User: The target is an anti-anti-sigma factor from Micromonospora.

Target sequence: MDDAIGRGALRCDYSDVKAGTRHVTLSGEADLASADQLRSDLTRLLVPARVTCLTLDLTALRHLDCAALAALLAVRETAAAHGQRVVITAAIGTPARVLMLSAVGELFDYPPQPTAPAEFPTPGPSTLRRPSARRPLYPERYGSSARA

Starting minibinder: DEDKEELIEELFELFKRGLEKAKNPEQAEEFFRIFKRVYARQMRKFRGSPKLRRLLEKRFFSLVRMFRRKV

Predicted complex (target, then binder):
């Protein structure tokens, strides 16, 4: 009497992290058995008009297959029709490999860009700064109250 | 090169398994639509590599045959 519904294969937990943005942590398995649940849960989180962006953390997913990809794409299509974005912020293991191999991750801005803003002013050989705080030049005089 | 060929083969296996597991023709159509989008992107990505494009085409036609059997 094993109950497939009772195996708890997929969980969707969320929090409202800033105005208009909901962050979702997916855990368990996103596959054929859970794809309808995945589609329904994420669509429900996008219903409030104030929500403009849904961010997904997949690092706790153990599995992601073609049915789950289809569910994610369907959610993205619905969100886009209402001016909403769906973004994958993190994935590891098999789900990450699936997103990269299929290039479906690109539709969710995955992998995240590790660089600073698109325009980095390096006209020739005069740029000399740390990439994180961005600039040279300017690090300590007016933006940085340096202290240990 | 060989790493890119291996990735193409792994991608084919993902969609092959998806089509094999599809519960009905409508789900198979949904999965194949995803694959067509992925295929078009990969063909553009490898436009400078005739070898990789031939591999992609070979795998695409293999999936077309599988899809036709499901619908």
């Amino acid at each position: 009497m094993d109950d497939a519904i009772g195996r708890g294969a997929l969980r969707c937990d969320y929090s409202d992290v800033k105005a208009g943005t909901r962050h979702v942590t997916l855990s368990g398995e996103a596959d054929l058995a859970s794809a309808d649940q995945l589609r329904s849960d994420l669509t429900r989180l996008l219903v409030p008009a104030r929500v403009t962006c849904l961010t997904l953390d997949l690092t706790a997913l153990r599995h992601l297959d073609c049915a789950a990809l289809a569910a994610l794409l369907a959610v993205r299509e619905t969100a886009a029709a209402h001016g909403q974005r769906v973004v994958i912020t993190a994935a590891i293991g098999t789900p990450a490999r699936v997103l990269m191999l299929s290039a479906v991750g690109e539709l969710f801005d995955y992998p995240p860009q590790p660089t600073a803003p698109a325009e980095f002013p390096t006209p020739g050989p005069s740029t000399l700064r740390r990439p994180s705080a961005r600039r040279p030049l300017y690090p300590e005089r007016y933006g940085s109250s340096a202290r240990a | 090169d060989e790493d890119k060929e291996e990735l193409i083969e792994e991608l084919f296996e993902l969609f092959k398994r998806g089509l094999e597991k599809a519960k009905n023709p409508e789900q198979a159509e949904e999965f194949f639509r995803i694959f067509k989008r992925v295929y078009a992107r990969q063909m553009r990505k490898f436009r400078g590599s005739p070898k990789l494009r031939r591999l992609l085409e070979k795998r695409f036609f293999s999936l077309v045959r599988m899809f036709r059997r499901k619908v």

Reply: All structures and changes in binding described here are predictions, not measurements.

User: What happens with L11Y and V38N together? In the binder's first helix, L11 touches the target's L101 and S102; in the second, V38 also meets S102.

Reply: This mutant is predicted to bind far worse, and it cannot be placed reliably on the target. Tyrosine may be too bulky and asparagine too polar for this patch, but their effects can't be separated.

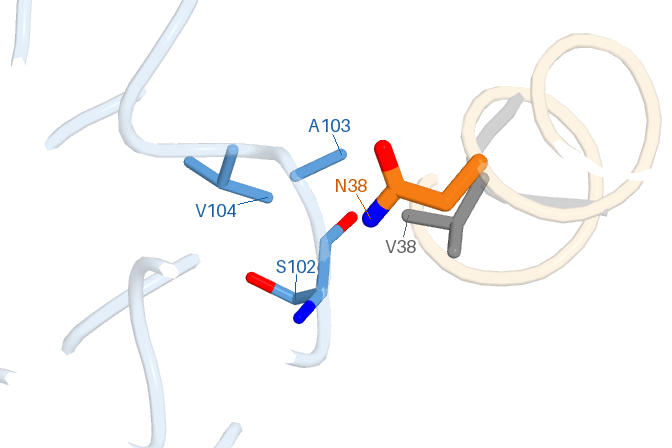
V38N near target S102, A103 and V104, overlaid on the starting pose, with the old side chain gray, the new one orange and target residues blue. The close-ups each come from a single predicted structure, whose polar contacts are dashed; the description keeps to bonds found in a majority of the models.

User: And I34A? That second-helix isoleucine rests against the target's A70 and L73.

Reply: A large loss of affinity is expected, with no trustworthy bound structure. Alanine is probably too short to cover this nonpolar stretch of target helix.

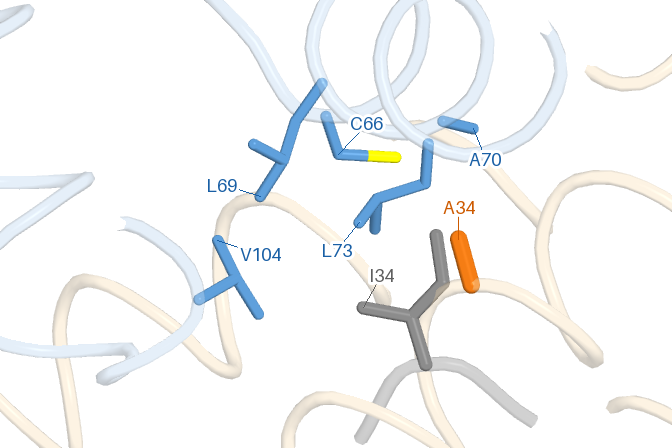
I34A beside target C66, L69, A70, L73 and V104.

User: S49 lies in a binder loop and makes no lasting contact with the target. What does S49M do?

Reply: It is predicted to bind worse. Methionine stays off the target too, while the binder's L14 gains contact with target C66 and its E10 loses target L101. These distant shifts don't clearly explain the result.

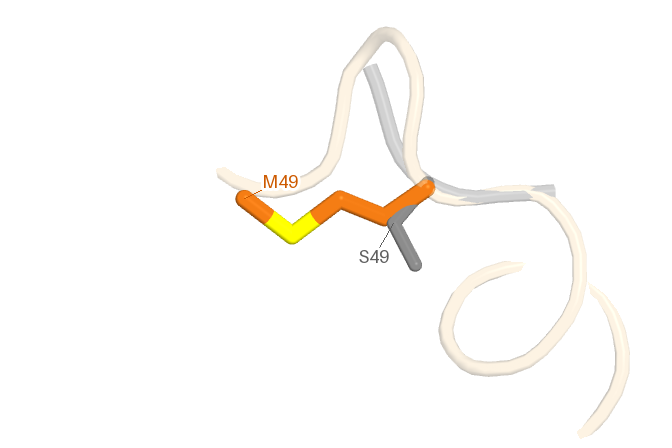
S49M, with the old binder overlaid on the new pose and no target residue close enough to draw.

User: How about K23L with E30W? The binder's loop residue K23 touches target L32, and its second-helix E30 lies against target A70 and forms a salt bridge with R39.

Reply: The pair is expected to reduce affinity sharply, leaving the binding mode uncertain. Tryptophan cannot make that salt bridge and adds considerable bulk, although the loop substitution could also contribute.

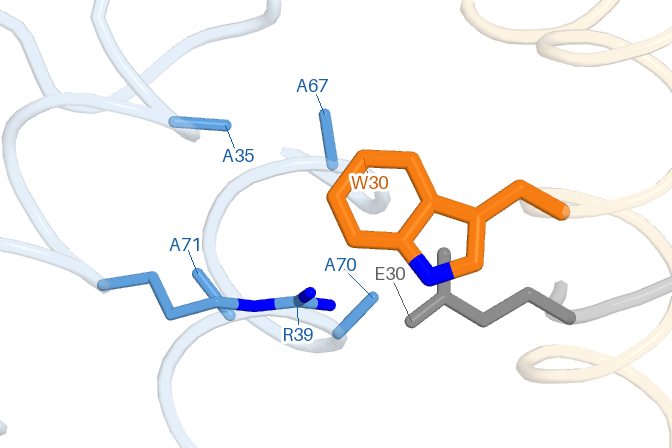
E30W among target A35, R39, A67, A70 and A71.

User: Suppose E30 becomes tyrosine instead, in F15Y plus E30Y. F15, on the first helix, contacts the target's C66.

Reply: Predicted binding is again far worse, and no dependable complex emerges. Both E30 mutants give up the negative charge facing target R39, a plausible shared cause. Neither isolates it, though, and here a new hydroxyl at position 15 may also suit its surroundings poorly.

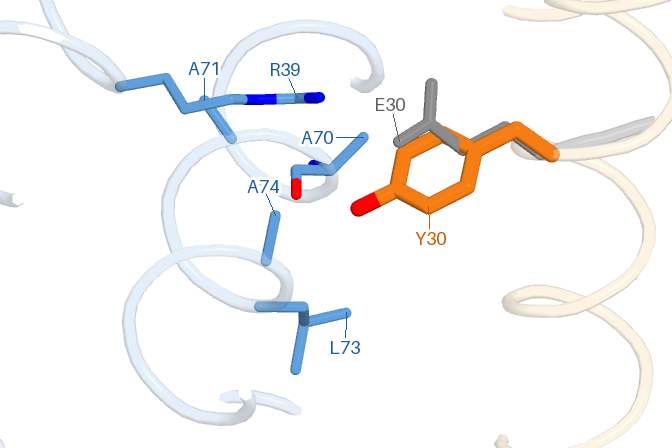
E30Y overlaid on the starting pose, near target R39, A70, A71, L73 and A74.

User: What about K21L? This first-helix lysine only grazes the target's L32.

Reply: The mutant is predicted to bind much worse, with its position on the target unresolved. So faint an original contact offers little explanation.

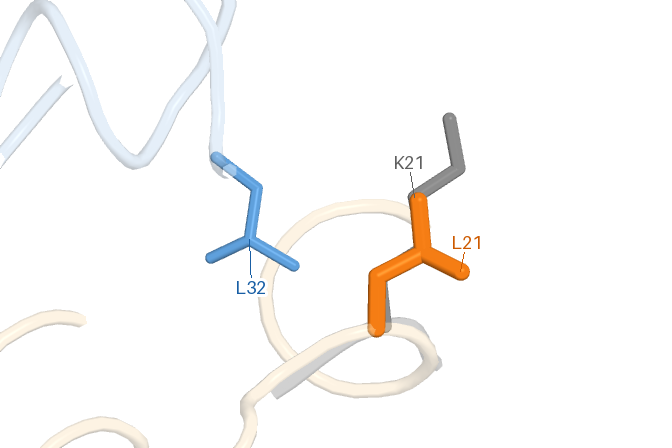
K21L and target L32.

User: Take E10M with L14F, both in the first helix. E10 forms a salt bridge with target R97 and touches L101, while L14 touches target V98.

Reply: Together they are expected to enhance affinity greatly, making this the best design so far. M10 gives up the salt bridge but stays against L101. F14 keeps V98 and also reaches the target's D65, C66 and L69. The larger ring probably fills a mostly nonpolar space, and methionine suits a leucine neighbor, but neither substitution can take sole credit.

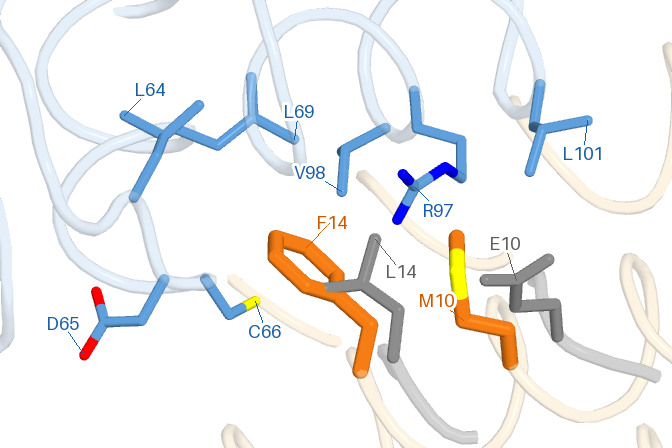
L14F and E10M with target L64, D65, C66, L69, R97, V98 and L101.

User: With those two carried forward, what does Q42L do? Q42, in the second helix, hydrogen-bonds to the backbone of target L101.

Reply: That mutant is predicted to bind worse than the best design so far. Leucine merely brushes L101, and the binder's M10 loses its own contact there. A hydrocarbon side chain cannot replace the amide's hydrogen bond, which likely helps seat this part of the binder.

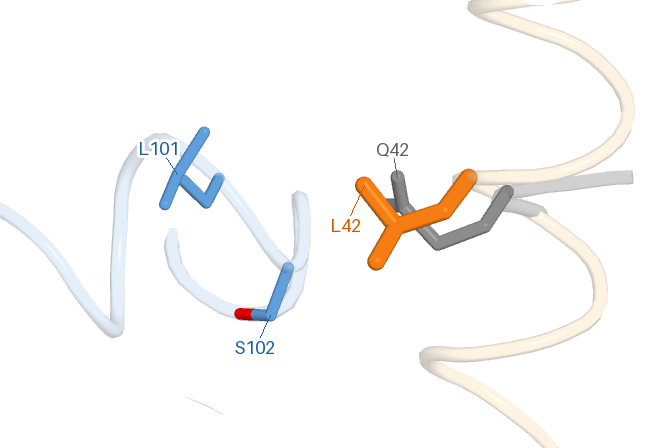
Q42L next to target L101 and S102.

User: What if K21L is made in this background, where the lysine still just skims target L32?

Reply: It is expected to reduce affinity here too, though less severely than before. Leucine makes the same marginal contact, so the interface gives no clear reason. Lysine may simply be better suited to a spot at its edge.

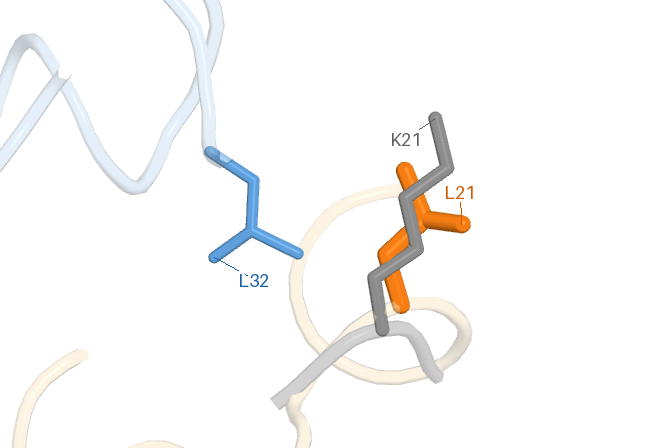
The K21L substitution beside target L32.

User: F31, on the second helix, covers the target's C66, A67 and A70. How does F31V fare?

Reply: Far worse binding is predicted, without a credible docked arrangement. Those small target side chains probably leave room for a broad ring, which valine cannot fill. Valine is also less favorable in a helix.

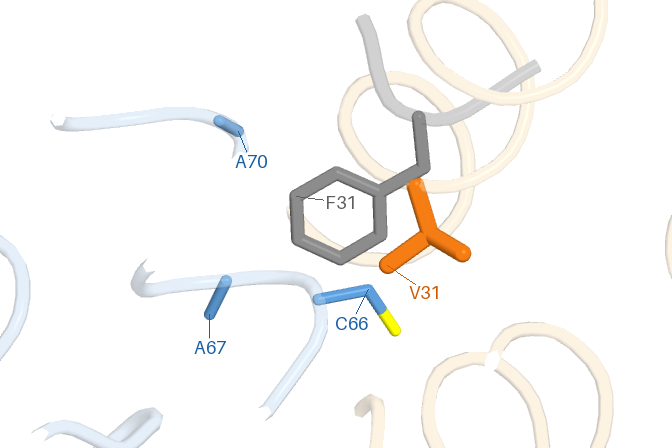
F31V facing target C66, A67 and A70.

User: And I34A in the best design so far, where the isoleucine again meets target A70 and L73?

Reply: Once more, a steep drop in affinity is expected. Alanine keeps A70 but loses L73. Elsewhere, the binder's F31 gains target L32, its R37 forms a salt bridge with E77, and its R41 hydrogen-bonds to the backbone of A103. These additions apparently cannot make up for the missing nonpolar bulk.

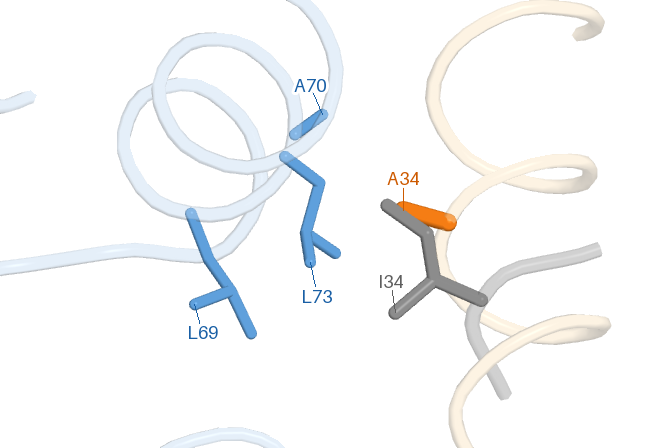
I34A opposite target L69, A70 and L73.

User: What about R37I? This second-helix arginine makes only glancing contact with the target's L107.

Reply: It is predicted to bind much worse. Isoleucine holds no consistent contact with the target, although the binder's R41 picks up L107. A short, branched side chain may lack the reach this position needs.

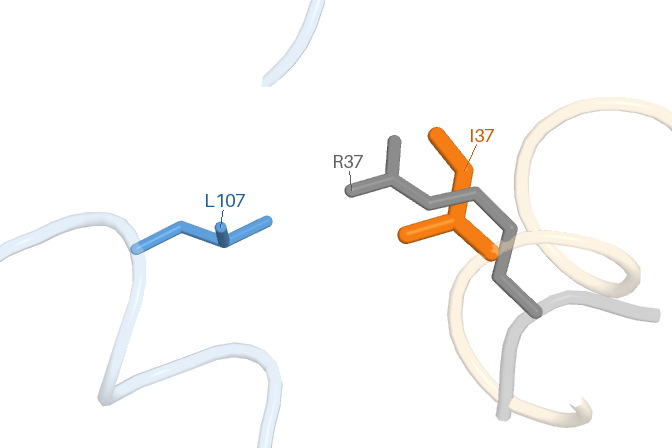
R37I and target L107.

User: L11 sits against target S102 in the best design so far. What does L11M do?

Reply: Despite the similar chemistry, it is expected to reduce affinity substantially. M11 touches both L101 and S102 on the target, while the binder's M10 loses L101. Leucine's compact shape may fit better than a flexible methionine, but the contacts hardly account for so large an effect.

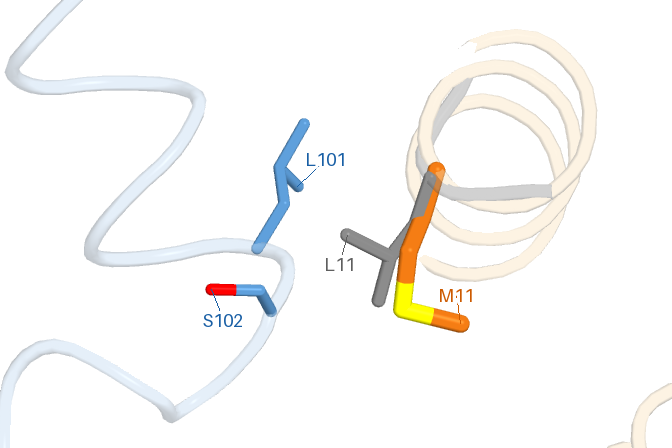
L11M near target L101 and S102, with the old binder overlaid on the new pose.

User: And L11M combined with Q27R? Q27, in the second helix, lightly brushes target L32.

Reply: This mutant is also predicted to bind far worse, and its placement is unreliable. L11M alone already brings a large predicted loss, so all we learn about Q27R is that it doesn't rescue it.

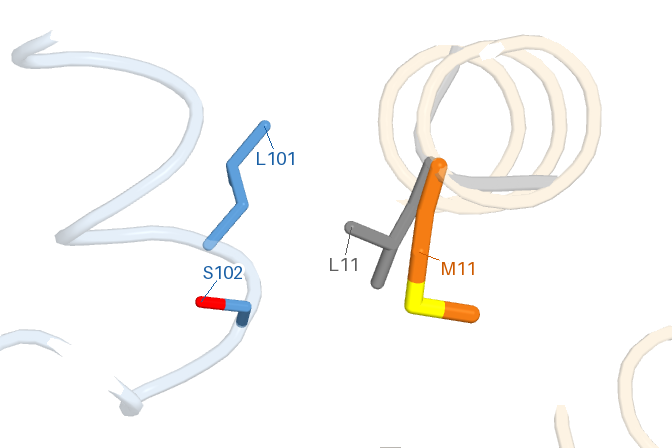
L11M overlaid on the earlier design's pose, beside target L101 and S102.

User: F46 belongs to the second helix and has no persistent contact with the target. What comes of F46Y?

Reply: The mutant is predicted to bind better and becomes the best design so far. Tyrosine doesn't engage the target either, so contacts don't explain the gain. Its hydroxyl might suit a partly exposed position on the binder, but that is conjecture.

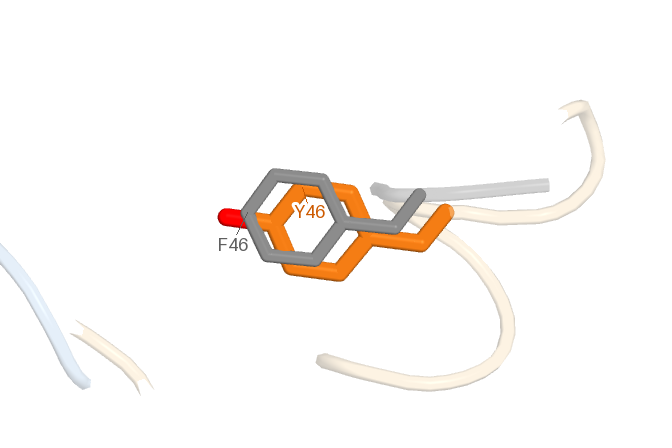
F46Y, with no target residue near enough to be shown.

User: Keeping Y46, what about K23F with V38D? The binder's K23 touches target L32, and its V38 touches target S102.

Reply: These are expected to reduce affinity greatly, and no convincing complex is found. Burying aspartate's charge near S102 would probably be costly. Still, every substitution at 23 or 38 has come with a partner, so neither position can be blamed alone.

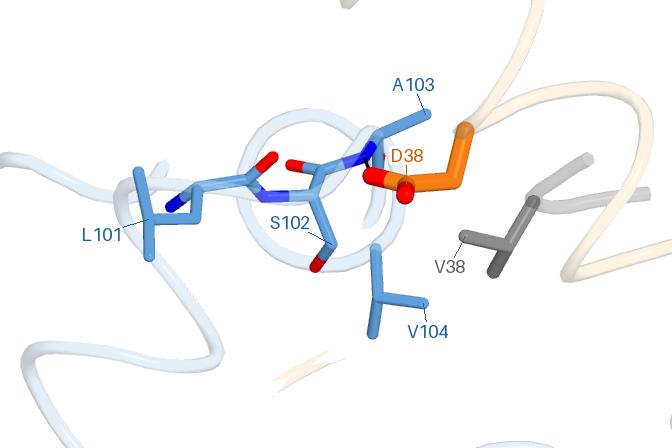
V38D alongside target L101, S102, A103 and V104.

User: How does L11E do? The leucine now contacts both L101 and S102 of the target.

Reply: Much worse binding is predicted, with no clear bound orientation. Glutamate likely brings an unpaired charge into a largely nonpolar contact. Taken with the methionine result, this suggests that position 11 depends on leucine's shape as well as its hydrophobicity.

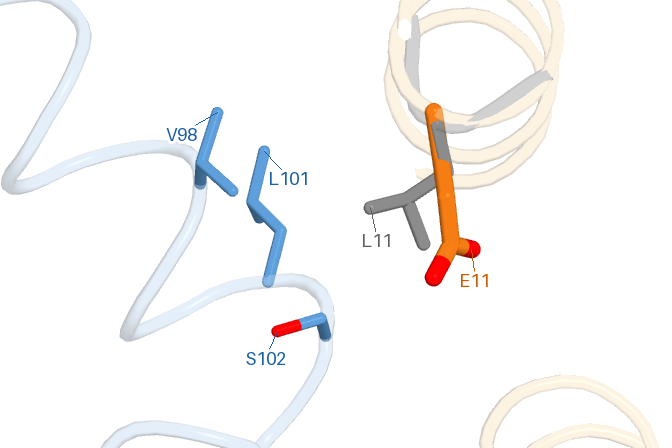
L11E overlaid on the earlier design's pose, near target V98, L101 and S102.

User: What if M10E restores the original glutamate, together with Q27R? Here M10 lies against target R97 and V98, and Q27 hardly reaches target L32.

Reply: A large fall in affinity is expected. E10 touches R97 and L101 and regains its salt bridge with R97, while R27 forms another with target D36. The binder's R41 loses target A103. Exposed salt bridges often contribute little and may not replace methionine's nonpolar contact, though either substitution could be responsible.

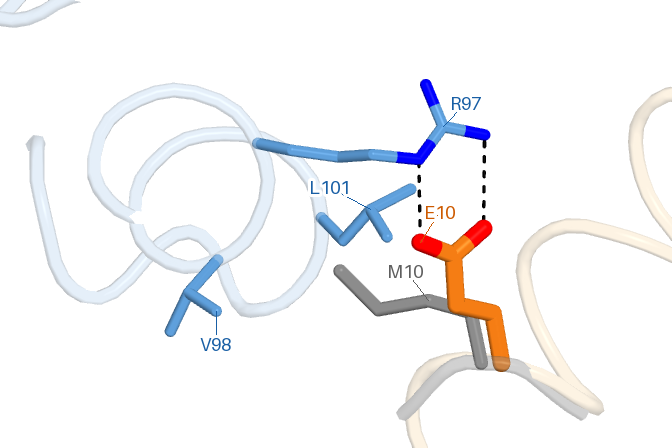
M10E with target R97, V98 and L101.

User: And R37W? In the best design so far, the arginine just grazes the target's L73.

Reply: Tryptophan is expected to enhance affinity, so this mutant takes the lead. W37 lies against the target's A103, V104 and L107. Its long, flat side chain probably spans a nonpolar patch that isoleucine could not reach, so hydrophobicity alone seems insufficient here.

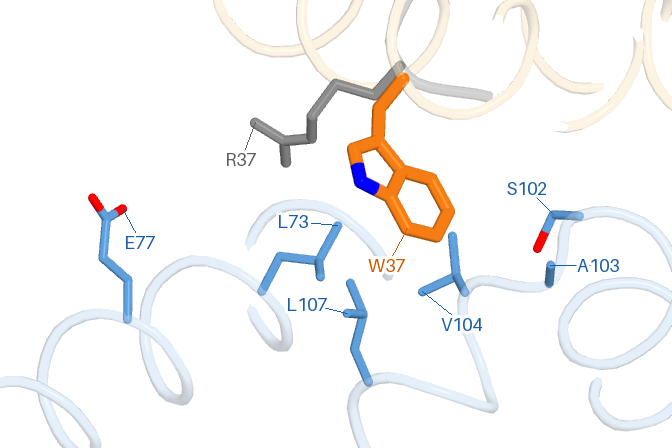
R37W among target L73, E77, S102, A103, V104 and L107.

User: Which design is best overall?

Reply: The one carrying E10M, L14F, R37W and F46Y. It is predicted to bind far better than the starting design, and its modelled interface is a confident one.

Final sequence: DEDKEELIEMLFEFFKRGLEKAKNPEQAEEFFRIFKWVYARQMRKYRGSPKLRRLLEKRFFSLVRMFRRKV

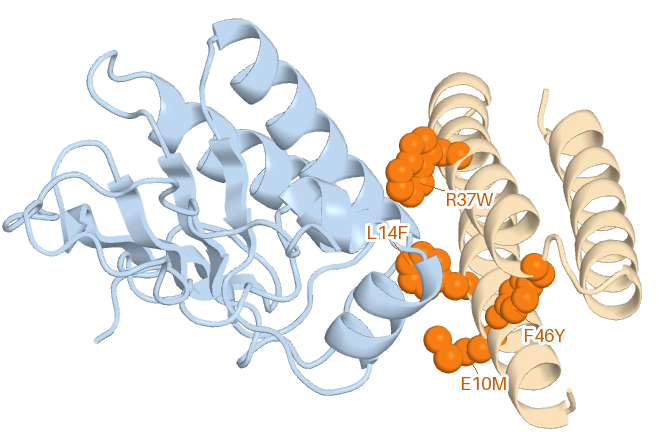
The whole final complex, with the target pale blue, the binder pale orange and side chains that differ from the start as orange spheres.

User: What does this target want from a binder?

Reply: The predictions favor two helices presenting well-fitted nonpolar side chains. On the binder's first helix, that means leucine at 11 against target L101 and S102, plus the pairing of M10, by R97 and L101, with F14, across D65, C66, L69 and V98. On the second, it means an aromatic ring at 31 over C66, A67 and A70, isoleucine at 34 against A70 and L73, and tryptophan at 37 over A103, V104 and L107.

Among polar contacts, they favor the binder's Q42 hydrogen-bonding to the backbone of target L101. The salt bridge from its E30 to target R39 and the small nonpolar V38 also look worth keeping, though both were changed only alongside other residues. The binder's R41 pairs with target E106 but is untested. Y46, K21 and S49 are preferred for reasons the contacts leave open.

The predictions argue against shrinking 31 or 34, putting methionine or a charge at 11, and placing a short, branched residue at 37. They also caution against adding hydrophobic side chains where these gain no real contact with the target.